Interviewer: The target is a phytanoyl-CoA dioxygenase family protein from a gammaproteobacterium: MDATTPSIEAAVERIGTEGFAVIPNLVDEDRLARLSEDSDALLHPIDQPGLNGTRATGRMFKGLFRSSRAFDDIIVHPTILAVVRGVLVGPKQTESGYSSHYGNAFRDIQLSTTMIKDVQPGEDIRALHQDDGYFPIPRPRQPLAVNTLLAIDPFTVANGATRLVPRSHHWSKKLEPDHDFVTVEMDAGSILIFNGAVWHGRGPNTTADRCRRALNIFYSCSWLRPLDGHYCGLPEADVDRLPAPLKALL

The starting binder is a nanobody, numbered sequentially along its chain: QVQLQESGGGLVQAGGSLRLSCAASGSTISAYTFGWYRQAPGKLRELVAAISRYGLIAYADSVKGRFTISRDNAKNTVYLQMNSLKAEDTAVYYCNARRTRNGRRSDYWGQGTQVTVSS

This is the structural model for those sequences.
């Protein structure tokens, strides 16, 4: 069996059936190096004076979109947006002129929240959960949200790679924290894309000194309230100056 | 490994200005991402400002518009210009240099310089 980069169509289909897909090497080495350095500028140091650097709590920089333009090209990456649209919207068909008065504002995707996550050496597991649990719509339901994790460091069993339960996005039963899972390992520069209903968490970081950083971009159906609020927290004047692809997500 | 020495702290009246310097030796500053941190008595050390090798600059909300971080590669020095100082800016200020290689992050700290803002 040949391992290949999936087409956009294959990734959308796999997310539909299994709940997740991995796209290897989404960003090249130069972009990855910049992502790594810019992430380090935003993340708190691993250790503090008087503390050993081995006691880890997960580090996180929330509100990334409102704080910096340095990640915008990834937020609007054509491959990511095509896959997210394929999952959340699918082929657009409207036989009604009614929706044309509002354009496609209610029938598209939007940016919901952005952050950098870092799983520190010694950090314990993150239990299984569902990212779309915020939305009070009974299950079974259509896909409402898609989450993404772009690996800044490789994801491995040892450093706290994502754990997930394939096909669990189809289920309506109460989440079972002790359920069996698979671990999603991937090289730095790869992106994990998954349905917000998939049961997922992550393993512990059992390494002595290796971090597991990720760029986390969460998208939702444009008719839902975004988690970071209107315009993801940007003032309207700043939104007006953004390129069209970014405006389309706000 | 890089060694860092802060200077420029002192006593200043509220509304005044100070410029902190972080002089690096043992390595060039172009190899690192830098941050300024501060720690007031009884509080945890907090990020004030950071600057990446690629030009990303970030500030804590409490200092935005008042503080400016910069780097001068020729002088091997990182600066924090602090304007419109407030009593709550009183703290020991620390320079930090950091980089990640092969998933392994290294942090280097200066000794700190006291900034005291009087009313």
């Amino acid at each position: 069996m040949d391992a290949t980069t999936p087409s956009i169509e294959a990734a959308v289909e796999r997310i539909g059936t299994e709940g997740f897909a991995v796209i290897p090497n989404l960003v090249d080495e130069d972009r990855l190096a910049r992502l790594s350095e810019d992430s380090d500028a935003l993340l708190h140091p691993i250790d503090q004076p008087g503390l050993n650097g081995t006691r880890a709590t997960g580090r996180m920089f929330k509100g990334l979109f409102r704080s910096s333009r340095a990640f915008d090209d990834i937020i609007v990456h054509p491959t990511i947006l095509a896959v997210v649209r394929g999952v959340l919207v699918g082929p657009k068909q409207t036989e009604s002129g009614y929706s044309s008065h509002y354009g496609n504002a209610f029938r598209d995707i939007q940016l919901s929240t952005t952050m950098i996550k870092d799983v520190q050496p010694g950090e314990d597991i993150r239990a299984l959960h569902q990212d779309d649990g915020y939305f009070p719509i009974p299950r079974p339901r259509q896909p409402l949200a898609v989450n993404t994790l772009l690996a800044i460091d490789p994801f491995t069993v040892a450093n706290g790679a994502t754990r997930l339960v394939p096909r669990s996005h189809h289920w309506s039963k109460k989440l079972e924290p002790d359920h069996d899972f698979v671990t999603v390992e991937m090289d730095a520069g790869s992106i994990l894309i998954f349905n917000g209903a998939v049961w997922h968490g992550r393993g512990p970081n059992t390494t002595a000194d290796r971090c597991r950083r990720a760029l986390n971009i969460f998208y939702s159906c444009s008719w839902l309230r975004p988690l970071d609020g209107h315009y993801c927290g940007l003032p309207e004047a700043d939104v007006d100056r953004l390129p069209a692809p970014l405006k389309a997500l706000l | 490994q890089v060694q860092l020495q802060e200077s420029g702290g002192g006593l200043v009246q509220a509304g005044g200005s100070l410029r902190l310097s972080c002089a690096a030796s043992g390595s060039t500053i172009s190899a690192y991402t830098f941050g300024w941190y501060r720690q007031a008595p009884g509080k945890l050390r907090e990020l004030v400002a950071a600057i990446s090798r690629y030009g990303l600059i970030a500030y804590a909300d409490s200092v935005k518009g008042r503080f400016t971080i910069s780097r001068d590669n020729a002088k091997n020095t990182v600066y924090l210009q602090m304007n419109s100082l407030k009593a709550e800016d009183t703290a020991v200020y620390y320079c930090n240099a950091r980089r990640t290689r092969n998933g392994r992050r290294s942090d280097y700290w200066g000794q700190g310089t006291q900034v005291t803002v009087s009313s």

How does it sit?

Designer: Every structure and outcome here is computed, not measured. The binder's Thr33 in CDR1 and Ser52, Arg53, Tyr54 and Leu56 in CDR2 meet a target helix bearing Glu37, Asp38, Asp40, Ala41 and Leu42. CDR3 contacts Asp40 and reaches the target loop around Cys211, while framework residues Tyr37 and Trp109 rest against target Pro45.

Interviewer: Does Leu56Tyr/Arg105Asp bind more tightly or more loosely than the start?

Designer: Far more loosely, by prediction. Leu56 lies against target Asp38, Leu42 and Phe71, where tyrosine may fit poorly. Aspartate might ease the repulsion between Arg105 and target Arg59, but the mutant has no reliable pose to show that.

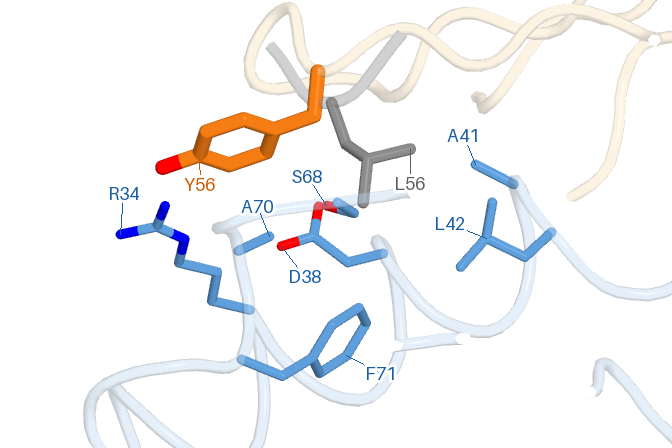
Leu56Tyr is overlaid on the earlier pose near target Asp38, Leu42 and Phe71, with the old side chain gray, the new orange and target residues blue. In every panel, a dashed line is a polar contact in that particular model; the discussion ignores those that don't recur across predictions.

Interviewer: Any binding benefit from Thr100Tyr/Asp107Lys?

Designer: None. It's a large predicted liability, with no dependable placement. Thr100 hydrogen-bonds to target Asp40 through backbone and side chain, a geometry a bulky ring could disrupt. Asp107 touches target Pro45, and reversing its charge may also hurt.

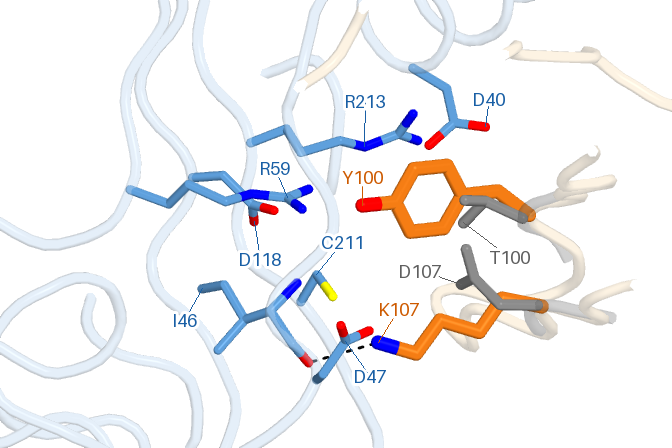
Thr100Tyr/Asp107Lys is shown with target Asp40, Ile46, Arg59 and Arg213.

Interviewer: True or false: Arg99Leu/Gly103Trp/Arg104Pro would cost some binding.

Designer: True, a heavy loss is predicted, and the pose is uncertain. Arg99 only grazes the target, but Gly103 makes a backbone hydrogen bond with target Cys211 and Arg104 a salt bridge with target Asp209. Proline removes that charge, and either it or tryptophan could distort the loop.

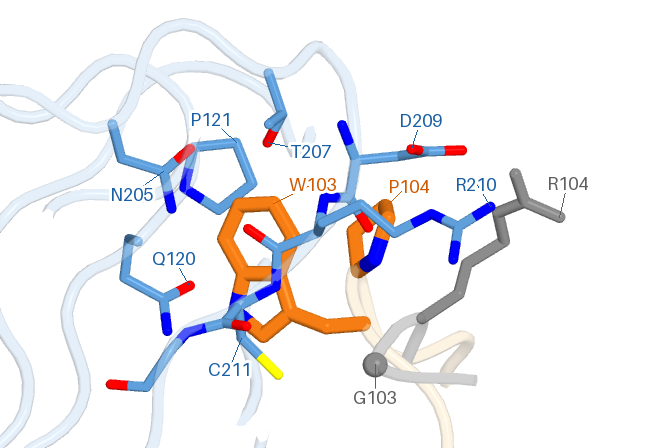
Gly103Trp/Arg104Pro is overlaid on the earlier pose beside target Asp209, Arg210 and Cys211.

Interviewer: Is Arg53Lys/Ala58Asn/Arg98His tighter or looser than the start?

Designer: Tighter in the prediction, so it becomes the best design so far. Lys53 keeps the contact with target Glu37. Where Ala58 hardly reaches target Leu42, Asn58 sits against it and hydrogen-bonds to the target backbone at Ala41. His98 gives up arginine's hold on Ala41 but still bonds to the Asp40 backbone. Asparagine's longer reach may help, though no edit is isolated.

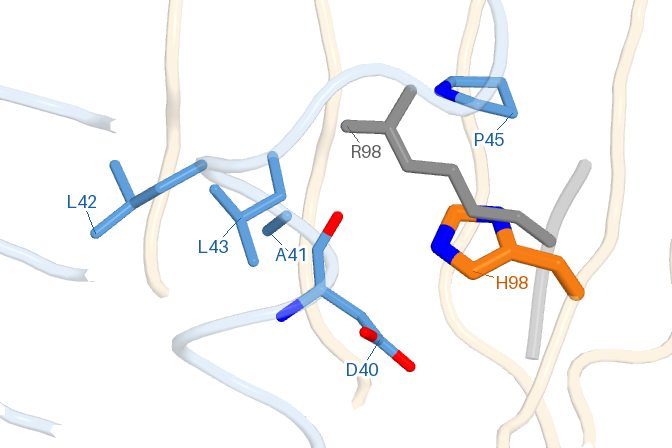
Arg98His is shown with target Asp40, Ala41, Leu43 and Pro45.

Interviewer: With those carried forward, any benefit from Ser52Thr/Gly103Asp?

Designer: None; predicted binding falls sharply, without a trustworthy pose. Ser52 hydrogen-bonds to target Asp38, and threonine's extra methyl may crowd the helix. Aspartate at 103 may disturb the backbone pairing with target Cys211.

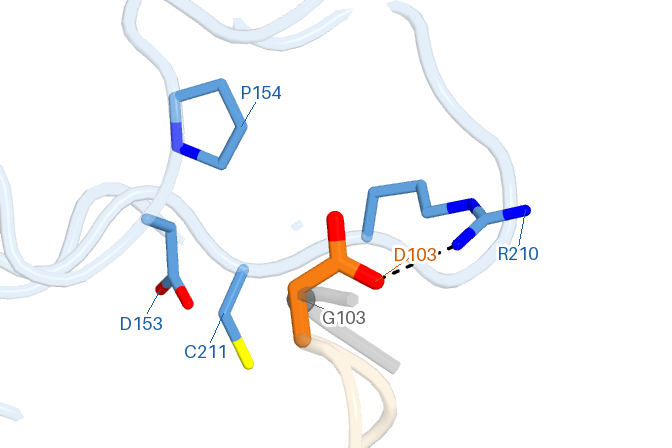
Gly103Asp is shown with target Asp153, Arg210 and Cys211.

Interviewer: True or false: Thr33Tyr/Thr100Ser would cost binding.

Designer: True, much of the modelled binding is lost. Thr33 bonds to target Glu37 and touches Ala41, perhaps leaving little room for a ring. Serine keeps the hydroxyl Thr100 offers target Asp40 but lacks its methyl, which may matter against target Arg213. The mutant's own contacts are unresolved.

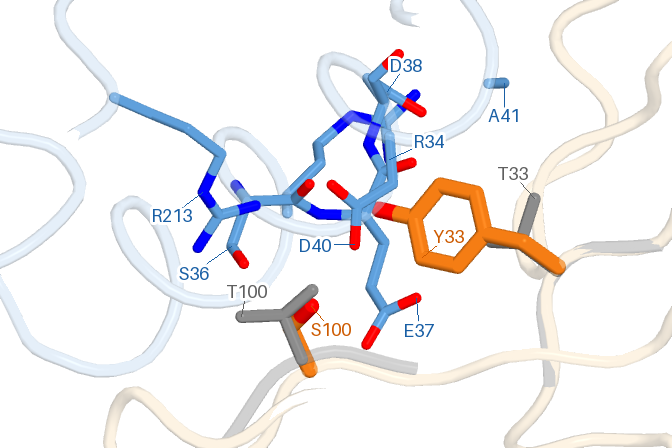
Thr33Tyr/Thr100Ser is overlaid on the earlier pose near target Glu37, Asp40, Ala41 and Arg213.

Interviewer: Does Tyr54Ile/Arg105Lys bind more tightly or more loosely than the best design so far?

Designer: Much more loosely, as computed, with no convincing pose. Tyr54 covers target Ala33, Arg34 and Glu37, a surface that may suit a flat ring better than a branched chain. Lys105 meanwhile keeps the positive charge that arginine brings near target Arg59.

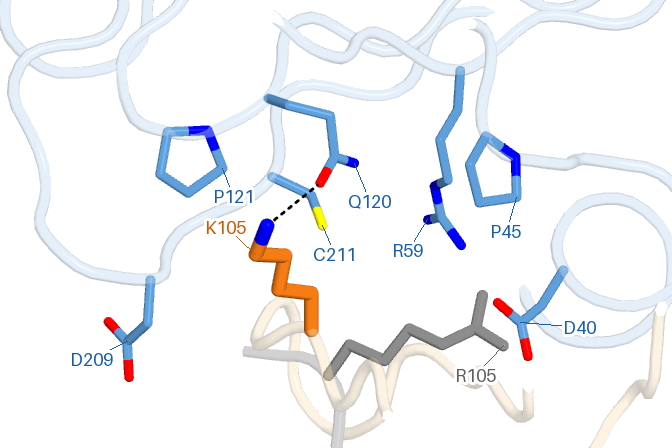
Arg105Lys is shown with target Asp40, Pro45 and Arg59.

Interviewer: Any benefit from Tyr54Ile/Leu56Tyr?

Designer: None. It's a major predicted setback, and the binder sits differently. Ile54 loses tyrosine's contacts and only brushes target Ala41 and Leu42. Tyr56 meets target His44 and Phe61 instead of leucine's patch. The original pair probably helps position CDR2 on the helix.

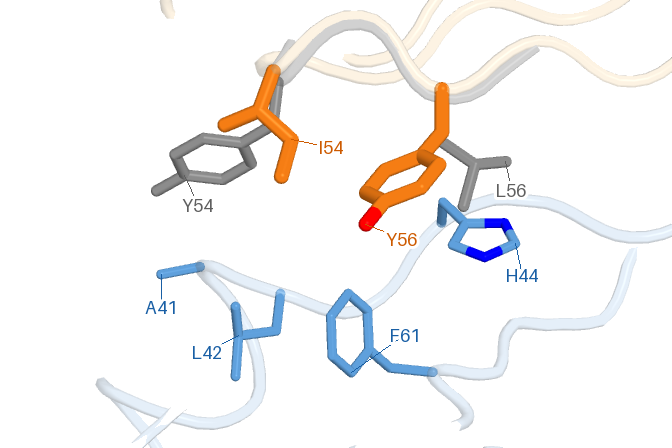
Tyr54Ile/Leu56Tyr is shown near target Ala41, Leu42, His44 and Phe61, with the old binder overlaid on the new pose.

Interviewer: True or false: Ser52Gly/Asn102Asp would cost binding.

Designer: False; it gains predicted binding, and both edits carry forward. Gly52 gives up the bond to target Asp38, and the binder's Ala50 and Asn58 lose their links to target Ala41. In exchange, Thr33 settles against target Asp40 and Leu56 against Ala41. Asp102 keeps its backbone bond to target Arg210. Closer seating or a negative charge near that arginine could help, but the contacts don't clearly explain the gain.

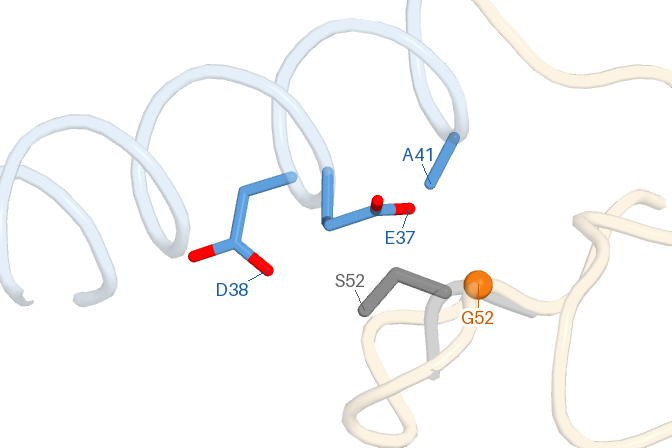
Ser52Gly is shown with target Glu37, Asp38 and Ala41.

Interviewer: Is Tyr54Asn/Thr100Ile/Gly103Leu tighter or looser than that design?

Designer: It's expected to be far looser, and cannot be placed reliably. It removes the ring lying on target Arg34 and Glu37, the hydroxyl bonding to target Asp40, and the glycine paired with target Cys211. Any of these could be responsible.

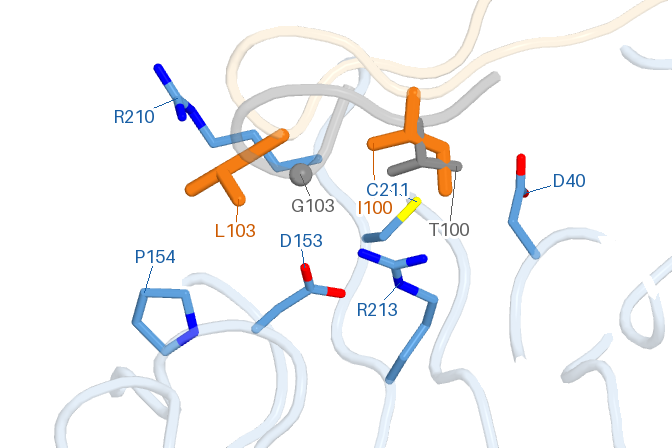
Thr100Ile/Gly103Leu is shown with target Asp40, Cys211 and Arg213.

Interviewer: Any benefit from Arg99Asp/Arg104Thr?

Designer: None; the predicted penalty is large, and no clear pose emerges. Threonine cannot replace Arg104's salt bridge to target Asp209. Arg99 only skims target Asp40, but an aspartate there could be repelled.

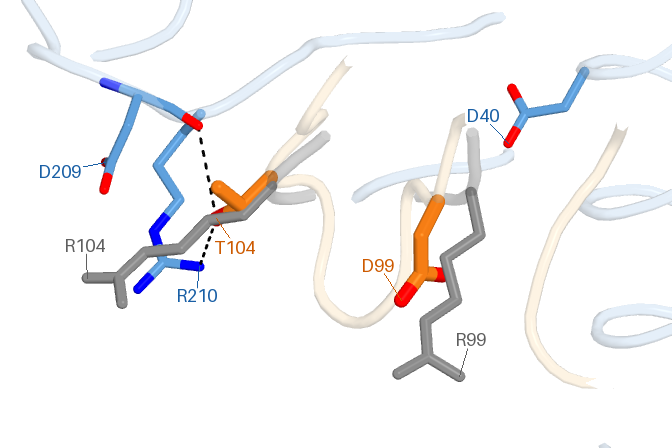
Arg99Asp/Arg104Thr is shown with target Asp40, Asp209 and Arg210.

Interviewer: True or false: Gly52Glu/Lys53Ile/Tyr54Met would cost binding.

Designer: True, computed binding drops steeply, leaving the pose in doubt. Glutamate adds bulk and negative charge beside an acidic helix, isoleucine removes a positive charge near target Glu37, and methionine replaces the ring on target Arg34 and Glu37. Each is a plausible cause.

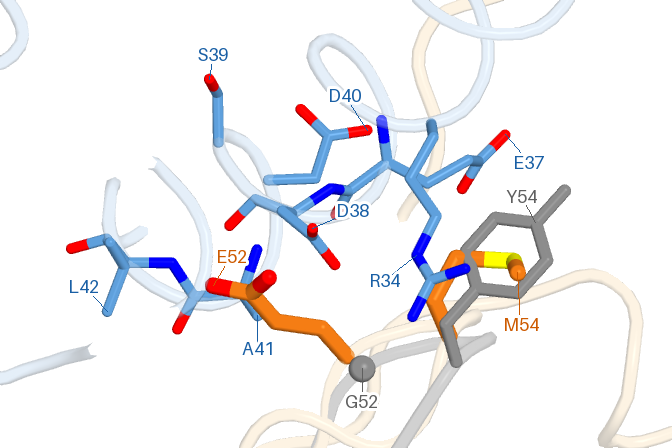
Gly52Glu/Tyr54Met is overlaid on the earlier pose near target Arg34, Glu37, Asp38 and Ala41.

Interviewer: Does Thr33Asn/Thr100Ala bind more tightly or more loosely than the best design so far?

Designer: Far more loosely in the prediction, despite new contacts. Asn33 gains hydrogen bonds to target Glu37 and Asp40, and the binder's Asp61 and Arg105 form salt bridges with target Arg66 and Asp40, respectively. But Ala100 loses threonine's bonds to Asp40, while the binder's Leu47 and Leu56 come away from target His44 and Ala41. The added polar contacts apparently cannot repay those losses.

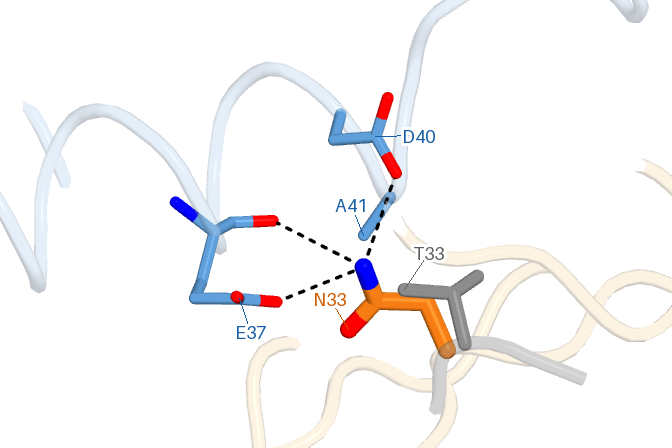
Thr33Asn is shown with target Glu37, Asp40 and Ala41.

Interviewer: Any benefit from Ala31Asp/Arg105Leu?

Designer: Yes, a predicted benefit, and both edits are kept. Arg105 lies against the like-charged target Arg59, whereas Leu105 makes a nonpolar contact with target Pro45. His98 also gains a bond to the target backbone at Leu43. Ala31 has no steady contact and Asp31 scarcely reaches target Glu37, so leucine offers the readier explanation, though the edits aren't separated.

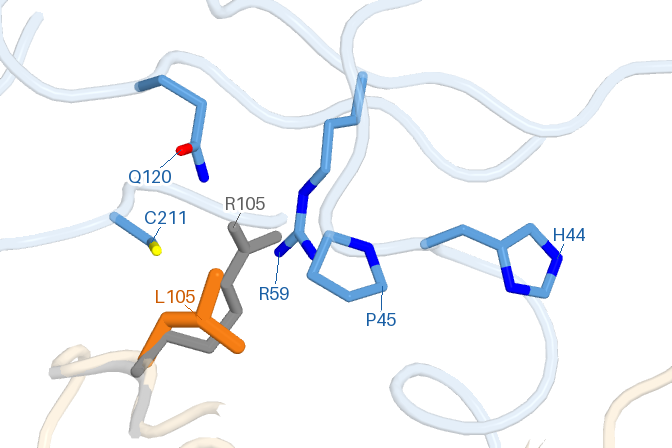
Arg105Leu is shown with target His44, Pro45 and Arg59.

Interviewer: Which design is best overall?

Designer: The one carrying Ala31Asp/Ser52Gly/Arg53Lys/Ala58Asn/Arg98His/Asn102Asp/Arg105Leu. It has a confidently modelled interface and is predicted to bind far better than the start: QVQLQESGGGLVQAGGSLRLSCAASGSTISDYTFGWYRQAPGKLRELVAAIGKYGLINYADSVKGRFTISRDNAKNTVYLQMNSLKAEDTAVYYCNAHRTRDGRLSDYWGQGTQVTVSS

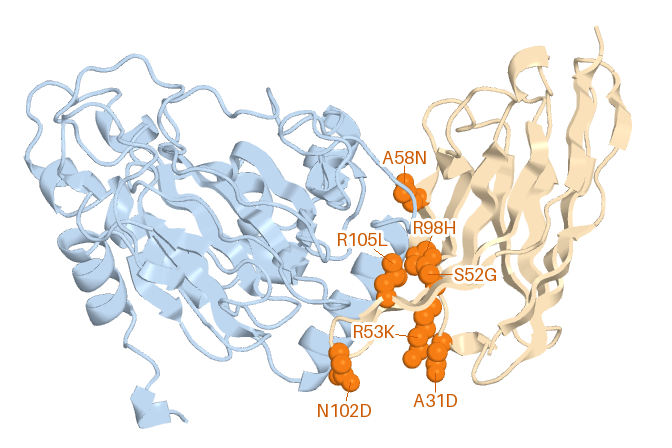
The whole final complex shows the target in pale blue and the binder in pale orange, with side chains that differ from the start as orange spheres.

Interviewer: What does this target want from a binder?

Designer: Against its acidic helix, the predictions favor a binder with compact Thr33 and Gly52, aromatic Tyr54 and aliphatic Leu56, with positive Lys53 and Arg101 near target Glu37. His98 and Thr100 supply hydrogen bonds to target Asp40.

The target loop from His44 to Ile46 takes mostly nonpolar packing from the binder's Tyr37, Leu47, Leu105 and Trp109, with Tyr37 and Asn58 bonding to His44. At the other loop, the predictions favor Gly103 for backbone pairing with target Cys211, and Arg104 for the salt bridge to target Asp209.

They disfavor designs that add bulk at binder positions 33, 52 or 103, or replace Tyr54, Leu56, Thr100 or Arg104. Because every mutant combines edits, these preferences for individual positions remain inferences.